Antibody mutations against a Vibrio fluvialis zinc finger protein

The target was an ogr/Delta-like zinc finger family protein from Vibrio fluvialis. The site lay mostly on loops, including the N-terminal segment, with a few residues from strands. The binder was an antibody Fv.

Target sequence: MSRKKQTCPVCHQNTAIVRTSREITGLFRESYCDCLNPDCLARFKTETAVTRIFSTRETMENPEKASQLELCLR

Starting design: VH: EVQLVESGGNLVQPGGSLRLSCEVSGFTVSSYGMSWVRQAPGQGLEWLSIISSYLYTRYAESVKDRFTISRPDSKNTLYLQMNSLRAEDTGTYFCARTSSSRGYGMDVWGQGTTVTVSS VL: DIQMTQSPSSLSASVGDRVTITCQASQDVDDYLNWYQQKPGKAPKLLIYGASNLFTGVSSKFSGSGSGTHFTLTISSLQPEDIATYYCQQVYSYPSSFGGGTKVEIK

Modelled complex:
């Protein structure tokens, strides 16, 4: 099964792959990407972070209301 | 007609420098990935370097920090600057166009220029 | 870096024989694998790109197969004009790399 490709931010083709990645914390990951397109060959870094964890009650009862959690928590 | 012609191969002493040229006709050099590949006498092909349309570069570890690929936009020409030459750099040097089609094959090659590094 | 291992390093076969050459990658290269033919004193020529796609103008006697780490090039009926050295190349990871080559001769 081929490695998933990502859109390259330089050439805009679906030709980038994650060469290496590192979990910095359980909520934050760095990834180093190479564009395989020989017309491009850009390298770039992505950072993925968990920025919000919805409560169990909120997700079980109504996933659509997850964005409205702030009213419940006040 | 699409054509690549290498030049600049010569006899040089160890530690010397040499600049190879690849003159391109039949297409715009800046529209493709362009590569250098070498072949020592009686040996196989060794991939050396590529430069992209966006001027990003990659190098083989064996030549990193000694060789520089370049492609001035004002000329339809690819260059390889080779510094700190060693005996193991002896061989035939080819330039090649890399296709942007899936698989990225080198679909056009020059006939090569010969570099000899010897005292 | 990804190492490419070709086998055999050389072979002799009779005219008309089916010839198979293999290429092994040290890591998964998906289908980013090319095959080249090089005759003595000449530049290489692209035969197969993307593991199995025949390059324009190349005889259909050549075919390629495989993905991941194991690839084959097949010559369906060997002829004198096929005497050459054949190379695989991965272009999945930079630096790119070639296999060591397979020299094909006629008995």
């Amino acid at each position: 099964m081929s490695r998933k490709k990502q859109t390259c931010p330089v050439c805009h083709q679906n030709t980038a792959i994650v060469r290496t990645s590192r979990e910095i914390t359980g909520l934050f990951r760095e990834s180093y990407c190479d564009c395989l397109n020989p017309d491009c060959l850009a390298r770039f870094k992505t950072e993925t972070a968990v920025t919000r964890i919805f409560s169990t009650r909120e997700t079980m009862e109504n996933p659509e209301k997850a964005s409205q959690l702030e009213l419940c928590l006040r | 007609e699409v054509q690549l012609v290498e030049s600049g191969g010569n006899l040089v002493q160890p530690g010397g420098s040499l600049r190879l040229s690849c003159e391109v006709s039949g297409f715009t050099v800046s529209s493709y990935g362009m590569s250098w590949v070498r072949q020592a006498p009686g040996q196989g092909l060794e991939w050396l370097s590529i430069i992209s349309s966006y001027l990003y570069t990659r190098y083989a570890e064996s030549v990193k920090d000694r060789f520089t690929i370049s492609r001035p936009d004002s000329k339809n020409t690819l260059y390889l600057q080779m510094n700190s030459l060693r005996a193991e750099d002896t061989g035939t040097y080819f330039c090649a166009r890399t296709s942007s089609s899936r698989g990225y094959g080198m679909d056009v090659w020059g006939q090569g220029t010969t570099v000899t590094v010897s005292s | 870096d990804i190492q490419m291992t070709q086998s055999p390093s050389s072979l002799s076969a009779s005219v008309g024989d089916r010839v198979t050459i293999t290429c092994q990658a040290s890591q998964d290269v998906d289908d980013y694998l090319n095959w080249y033919q090089q005759k003595p004193g000449k530049a290489p020529k692209l035969l197969i790109y993307g593991a199995s796609n025949l390059f324009t103008g190349v005889s259909s006697k050549f075919s390629g197969s495989g993905s991941g780490t194991h690839f084959t090039l097949t010559i369906s009926s060997l002829q004198p004009e096929d005497i050459a050295t054949y190379y695989c190349q991965q272009v999945y990871s930079y630096p790119s790399s070639f296999g060591g080559g397979t020299k094909v001769e006629i008995k």

Antibody residues carry the prefix H: (heavy chain) or L: (light chain), while target residues have none, and numbering is sequential along each chain. All structures and binding outcomes here were computed, and none was measured.

In the starting design, the heavy chain gathered around the target loop from Leu36 to Leu41, while the light chain reached Ser2, Arg3 and Lys5. Each mutant was made from the best design so far and compared with it.

1. H:Tyr104Leu with L:Tyr32Glu was predicted to weaken binding greatly. H:Tyr104, in CDR-H3, had rested against Leu36, Asn37 and Pro38, and L:Tyr32, in CDR-L1, against Lys5. Glutamate might seem a natural partner for lysine, but the mutant could not be placed reliably on the target, and the loss of either ring may have mattered.

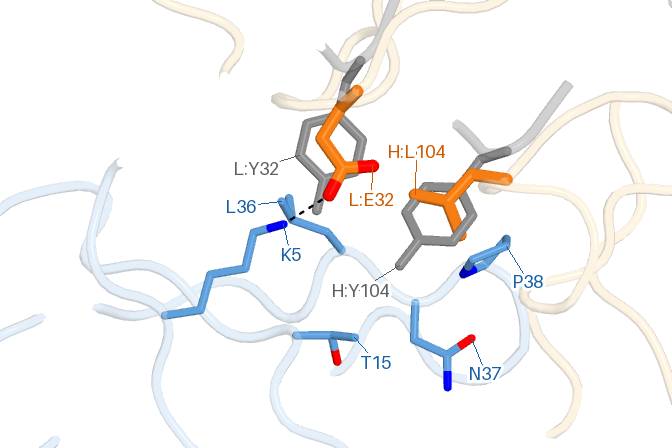
H:Tyr104Leu and L:Tyr32Glu near Lys5, Leu36, Asn37 and Pro38, with old side chains gray, new ones orange and target residues blue. Dashes in these pictures mark polar contacts in a single prediction; only those that persist from model to model count as bonds in the text.

2. H:Ser52Tyr with H:Tyr54Val, both in CDR-H2, gave a far poorer predicted binder. The serine had hydrogen-bonded to the Cys40 backbone, and the tyrosine had covered Val10, Cys11, Asp39 and Cys40. No trustworthy complex emerged, perhaps because a ring crowded the serine's space while valine was too short to replace tyrosine.

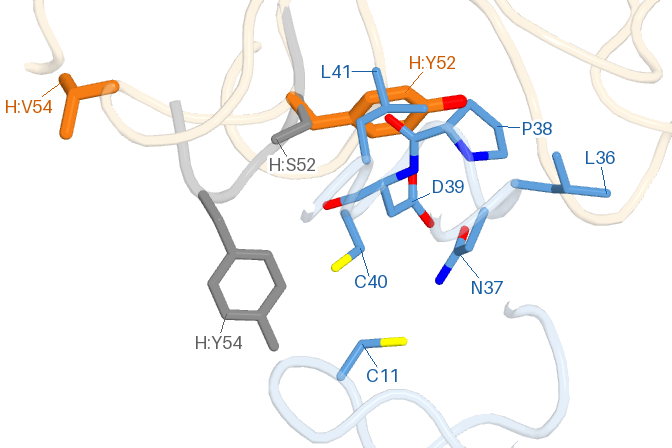
H:Ser52Tyr and H:Tyr54Val overlaid on the earlier pose, beside Cys11 and the loop from Leu36 to Leu41.

3. H:Ile50Pro with H:Tyr54His was computed to be highly unfavorable. H:Ile50, in CDR-H2, had offered a nonpolar surface to Pro38 and Leu41. Proline can distort a backbone, and histidine is smaller and more polar than tyrosine, but the binding geometry was too uncertain to test either explanation.

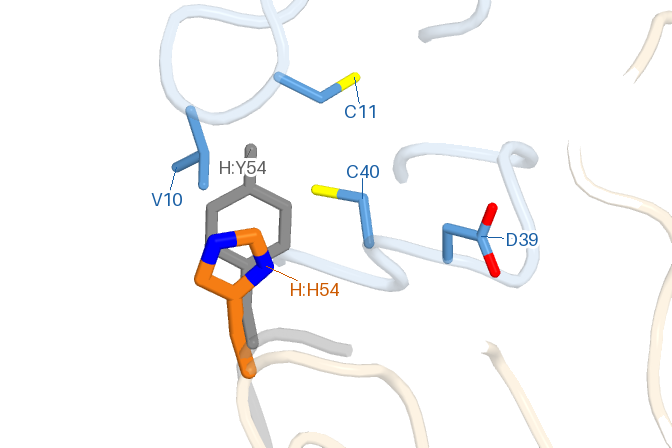
H:Tyr54His with Val10, Cys11, Asp39 and Cys40.

4. H:Ser52Ile with H:Tyr104Phe was far inferior by the score. Both mutations removed a hydroxyl, and the serine's had been well placed for the Cys40 backbone. Branched isoleucine may also have crowded that spot, although the new contacts could not be established.

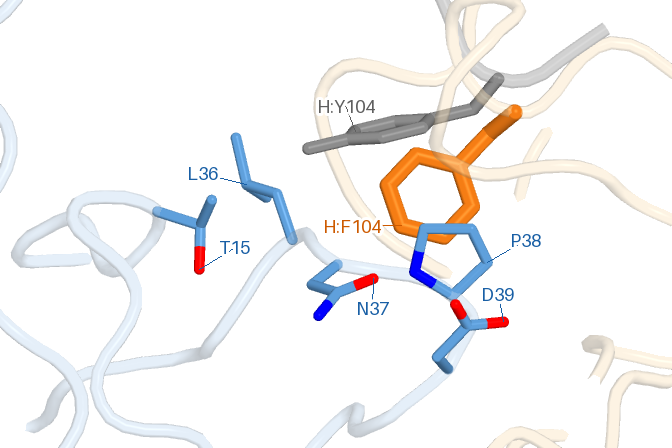
H:Tyr104Phe superimposed on the earlier pose, near Thr15, Leu36, Asn37 and Pro38.

5. H:Ser53Pro, H:Ser100Thr and L:Ser93Asp together were predicted to strengthen binding greatly. In CDR-L3, serine had made no lasting contact, whereas L:Asp93 formed salt bridges with Arg3 and Arg19. In CDR-H3, H:Thr100 kept the hydrogen bond to Asp39 and, with an extra methyl group, also met Pro38. H:Pro53, in CDR-H2, gave up a backbone hydrogen bond to Asp39 but stayed against it. Elsewhere, new hydrogen bonds joined H:Arg58 to the Cys35 backbone, L:Tyr94 to the Leu36 backbone and L:Asp30 to Ser2, while H:Tyr104 drew away from Leu36 and Asn37. Charge pairing and closer packing plausibly helped, though no mutation was tested alone. This became the best design so far, and all three mutations were carried forward.

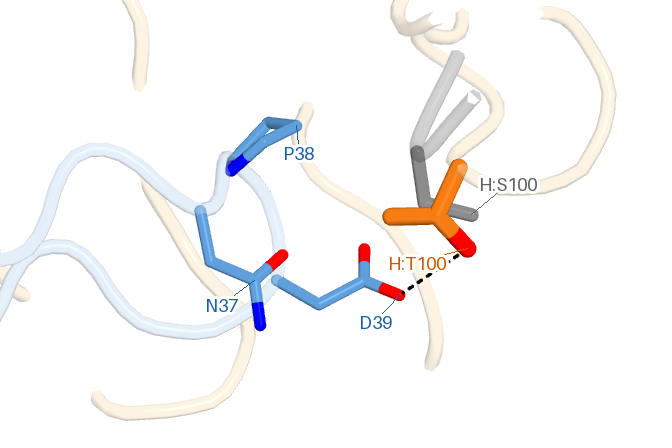
H:Ser100Thr beside Asn37, Pro38 and Asp39.

6. The mutant with H:Gly33Met and H:Tyr54Glu was predicted to bind much more weakly. H:Gly33, in CDR-H1, had hydrogen-bonded to Asp39 through its backbone. No dependable arrangement was found; methionine may have obstructed that close approach, and glutamate may have repelled Asp39.

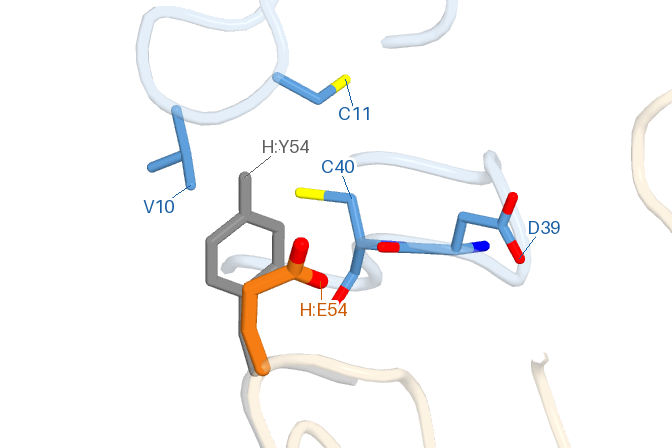
H:Tyr54Glu overlaid on the earlier pose, with Val10, Cys11, Asp39 and Cys40.

7. H:Tyr32Arg with H:Tyr54Val was a much poorer predicted binder. H:Tyr32, in CDR-H1, had only grazed Asp39, and arginine did likewise. Valine kept contact with Cys40 but fell short of Val10 and Asp39, and H:Thr100 lost its Pro38 contact and its hydrogen bond to Asp39. The grip on the central loop seems to have loosened beyond the mutated positions.

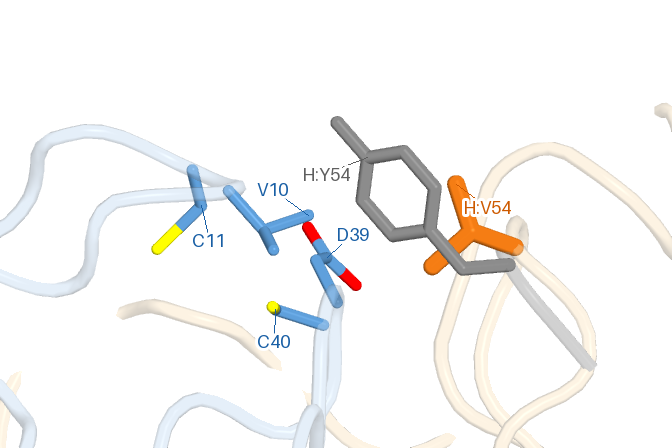
H:Tyr54Val next to Val10, Cys11, Asp39 and Cys40.

8. H:Gly33Gln with L:Tyr92Trp was computed to be strongly unfavorable. The glycine had bonded to Asp39, and L:Tyr92, in CDR-L3, to the Arg3 backbone. Glutamine added bulk and tryptophan lacked the tyrosine hydroxyl, but without a credible complex these remained only possible causes.

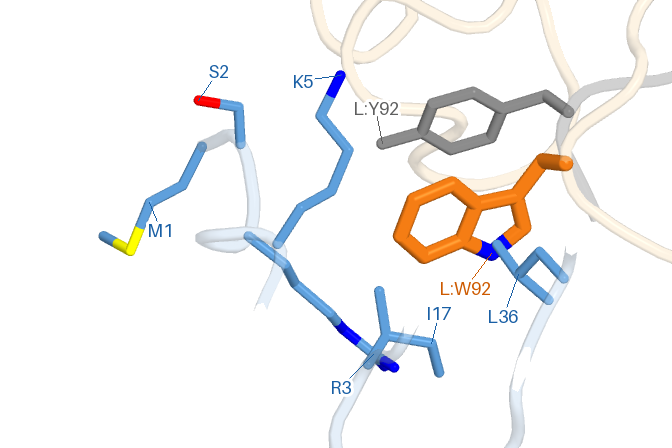
L:Tyr92Trp among Ser2, Arg3, Lys5, Ile17 and Leu36.

9. H:Gly33Pro with L:Asp30Trp was inferior by the score. Proline, which has no backbone NH, touched Pro38 and Asp39 but lost glycine's hydrogen bond. In CDR-L1, tryptophan likewise replaced a hydrogen bond to Ser2 with simple contact. L:Tyr92 and L:Tyr94 also lost their bonds to the target backbone, and the added packing apparently did not compensate.

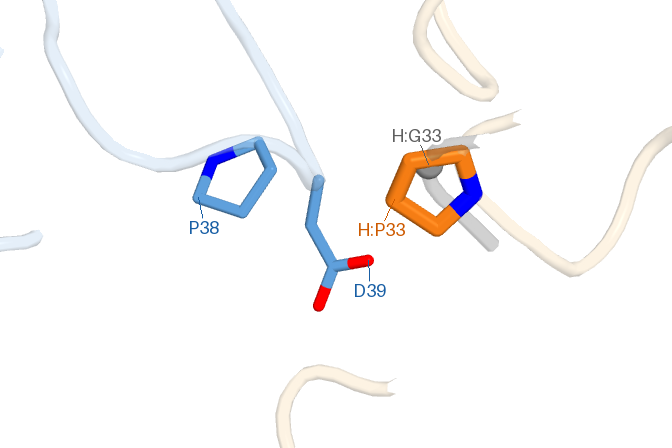
H:Gly33Pro with Pro38 and Asp39.

10. H:Tyr54Ser with H:Tyr56Arg, both in CDR-H2, was predicted to weaken binding. Arginine preserved the contacts with Leu41 and Ala42 and added a hydrogen bond to the Cys40 backbone. Serine, however, made no lasting contact, so uncovering Val10, Asp39 and Cys40 probably outweighed that gain.

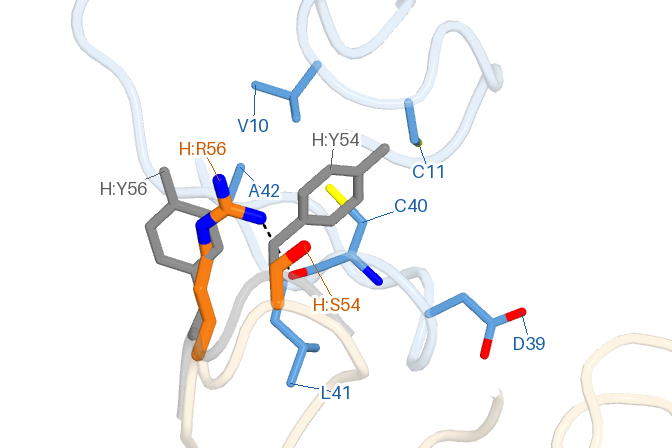
H:Tyr56Arg and H:Tyr54Ser near Val10, Asp39, Cys40, Leu41 and Ala42.

11. H:Ile50Met with H:Tyr104His produced a far poorer predicted binder. Both original residues had lain against Pro38. Flexible methionine and polar histidine may have enclosed its nonpolar ring less well, though the mutant's placement was unresolved.

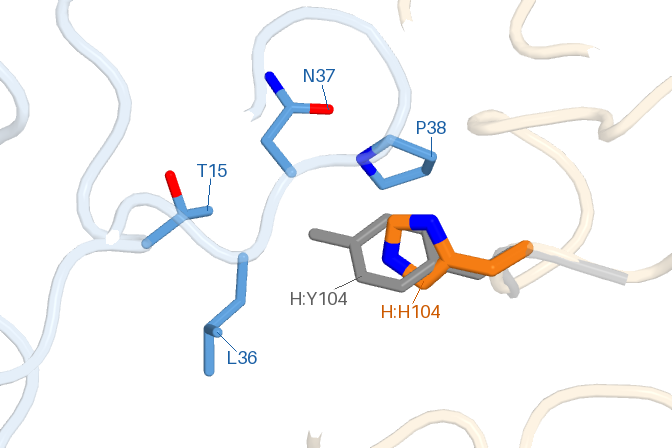
H:Tyr104His superimposed on the earlier pose, beside Thr15, Leu36, Asn37 and Pro38.

12. With H:Tyr54Arg and L:Asp93His, the antibody was predicted to bind far more weakly. Histidine merely brushed Arg3, Ile17 and Arg19, and the salt bridges were gone. H:Arg54 touched Val10 and Cys40 without pairing with Asp39, which also lost its hydrogen bonds to H:Gly33 and H:Thr100. Placing an opposite charge nearby was thus not enough to make a salt bridge.

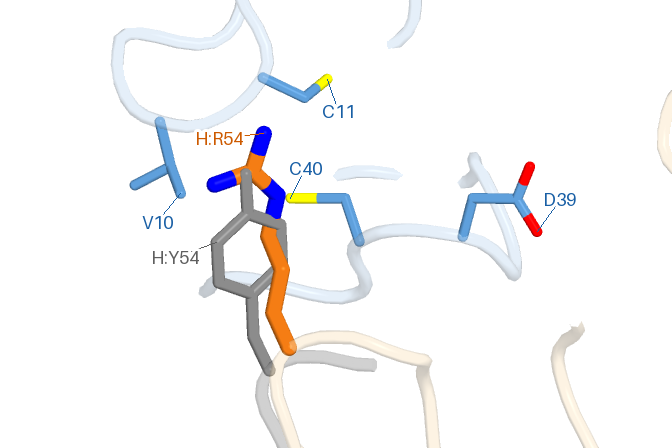
H:Tyr54Arg with Val10, Cys11, Asp39 and Cys40.

13. H:Tyr56Asp, H:Thr100Leu and L:Tyr92Lys were together computed to be very unfavorable. No reliable structure resulted, but each had a plausible cost. Aspartate put a charge where tyrosine had met nonpolar Leu41 and Ala42, leucine's side chain could not hydrogen-bond to Asp39, and lysine brought positive charge toward Arg3.

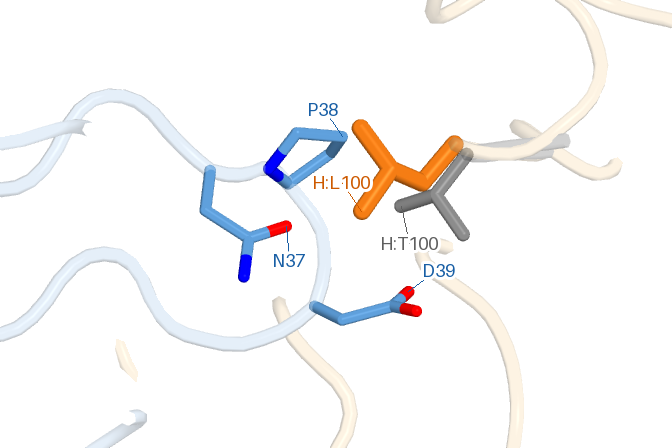
H:Thr100Leu overlaid on the earlier pose, near Asn37, Pro38 and Asp39.

14. H:Tyr104Trp with L:Asp28Gln gave a better predicted binder. Where tyrosine had by now touched only Pro38, the larger indole ring spanned Thr15, Leu36, Asn37 and Pro38. In CDR-L1, glutamine stayed against Met1 but lost aspartate's hydrogen bond to the Ser2 backbone. Broader packing was a plausible explanation, although the mutations were not separated. Both were carried forward in the new best design so far.

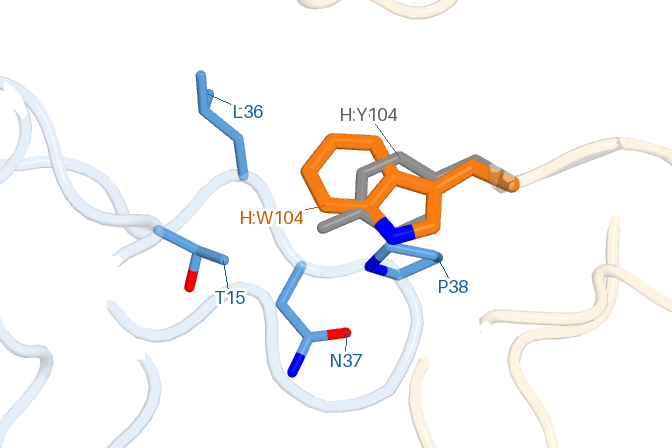
H:Tyr104Trp with Thr15, Leu36, Asn37 and Pro38.

15. The combination of H:Tyr54Leu, H:Tyr56Arg and H:Trp104Tyr was inferior by the score. Arginine again bonded to the Cys40 backbone, but leucine held none of H:Tyr54's contacts, and the restored H:Tyr104 reached only Pro38. H:Ile50 also parted from Leu41. As in mutant 10, a new hydrogen bond did not appear to repay lost packing.

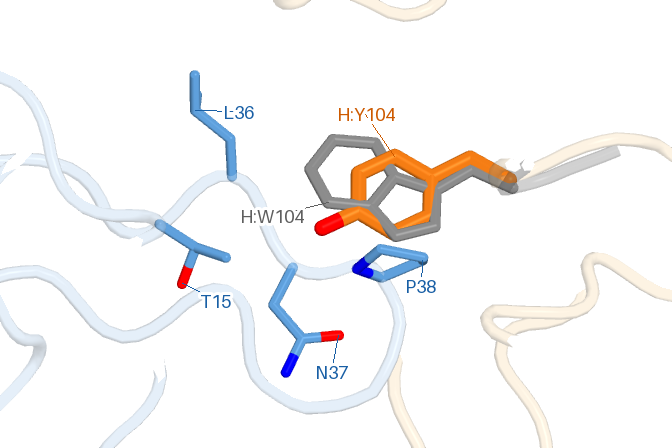
H:Trp104Tyr beside Thr15, Leu36, Asn37 and Pro38.

16. H:Tyr54Asn with L:Tyr94Phe was predicted to weaken binding. Asparagine left Asp39 and Cys40 and scarcely reached Val10. In CDR-L3, phenylalanine still lay against Leu36 and Leu41 but had no hydroxyl for the Leu36 backbone. Either loss could have contributed.

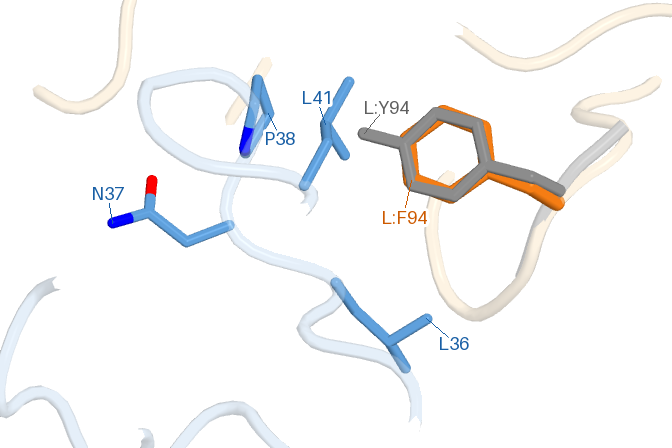
L:Tyr94Phe near Leu36, Asn37, Pro38 and Leu41.

17. H:Gly33Ala, H:Ser52Arg and L:Tyr94Val made a much poorer predicted binder. The original residues had hydrogen-bonded to Asp39 and to the backbones of Cys40 and Leu36, respectively. The new interface could not be defined, but crowding in the heavy chain and lost reach in the light chain were reasonable suspects.

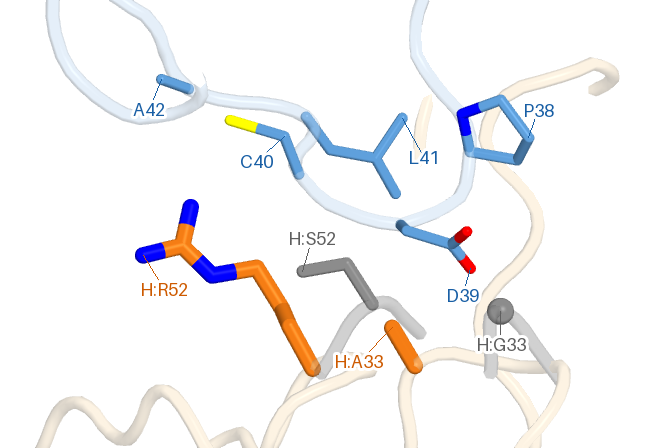
H:Ser52Arg and H:Gly33Ala beside the stretch from Pro38 to Ala42.

18. H:Ser52Ala with L:Tyr94Phe was computed to be highly unfavorable. Each removed a hydroxyl from a residue that had bonded to the target backbone, at Cys40 and Leu36, and no convincing complex remained. Mutant 16 had kept a defined interface despite L:Tyr94Phe, which suggests that H:Ser52 mattered for its hydroxyl as well as its small size.

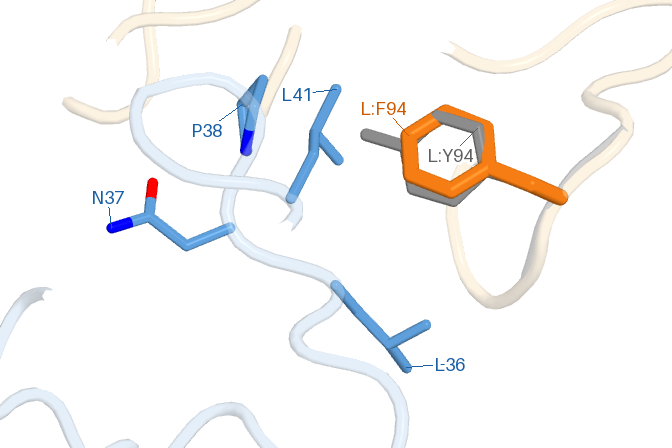
L:Tyr94Phe superimposed on the earlier pose, with Leu36, Asn37, Pro38 and Leu41.

The best design overall was mutant 14, carrying H:Ser53Pro, H:Ser100Thr, H:Tyr104Trp, L:Asp28Gln and L:Ser93Asp. It was predicted to bind far more tightly than the starting design, and its interface was modelled with confidence.

Final design: VH: EVQLVESGGNLVQPGGSLRLSCEVSGFTVSSYGMSWVRQAPGQGLEWLSIISPYLYTRYAESVKDRFTISRPDSKNTLYLQMNSLRAEDTGTYFCARTSTSRGWGMDVWGQGTTVTVSS VL: DIQMTQSPSSLSASVGDRVTITCQASQQVDDYLNWYQQKPGKAPKLLIYGASNLFTGVSSKFSGSGSGTHFTLTISSLQPEDIATYYCQQVYDYPSSFGGGTKVEIK

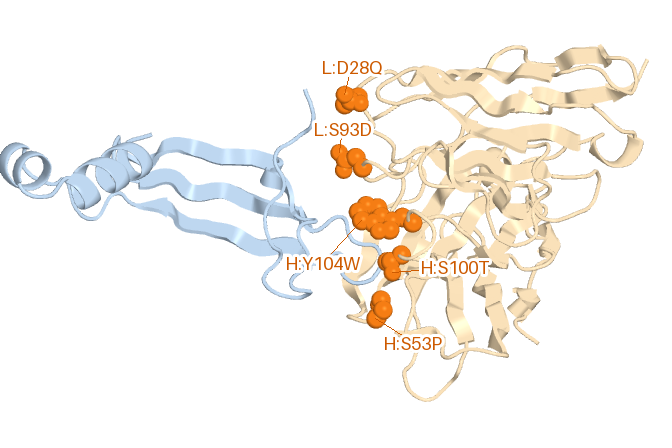
The whole final complex, with the target pale blue, the binder pale orange and side chains that differ from the start as orange spheres.

The predictions favored a binder that held the loop from Leu36 to Leu41 through small hydrogen-bonding residues: H:Gly33 and H:Thr100 at Asp39, and H:Ser52 at the Cys40 backbone. Around these they favored nonpolar and aromatic surfaces, with H:Ile50 and H:Trp104 on Pro38, H:Pro53 against Asp39, H:Tyr54 across Val10 and Cys40, and H:Tyr56 on Leu41 and Ala42. On the light chain, the preferred design offered acidic L:Asp93 to Arg3 and Arg19, and kept L:Tyr92 and L:Tyr94 for bonds to the target backbone.

The predictions disfavored designs that replaced H:Gly33, H:Ser52 or H:Tyr54, shrank H:Trp104, removed the charge of L:Asp93 or stripped away hydrogen-bonding hydroxyls. Because every mutant combined mutations, these preferences for individual positions remain inferences.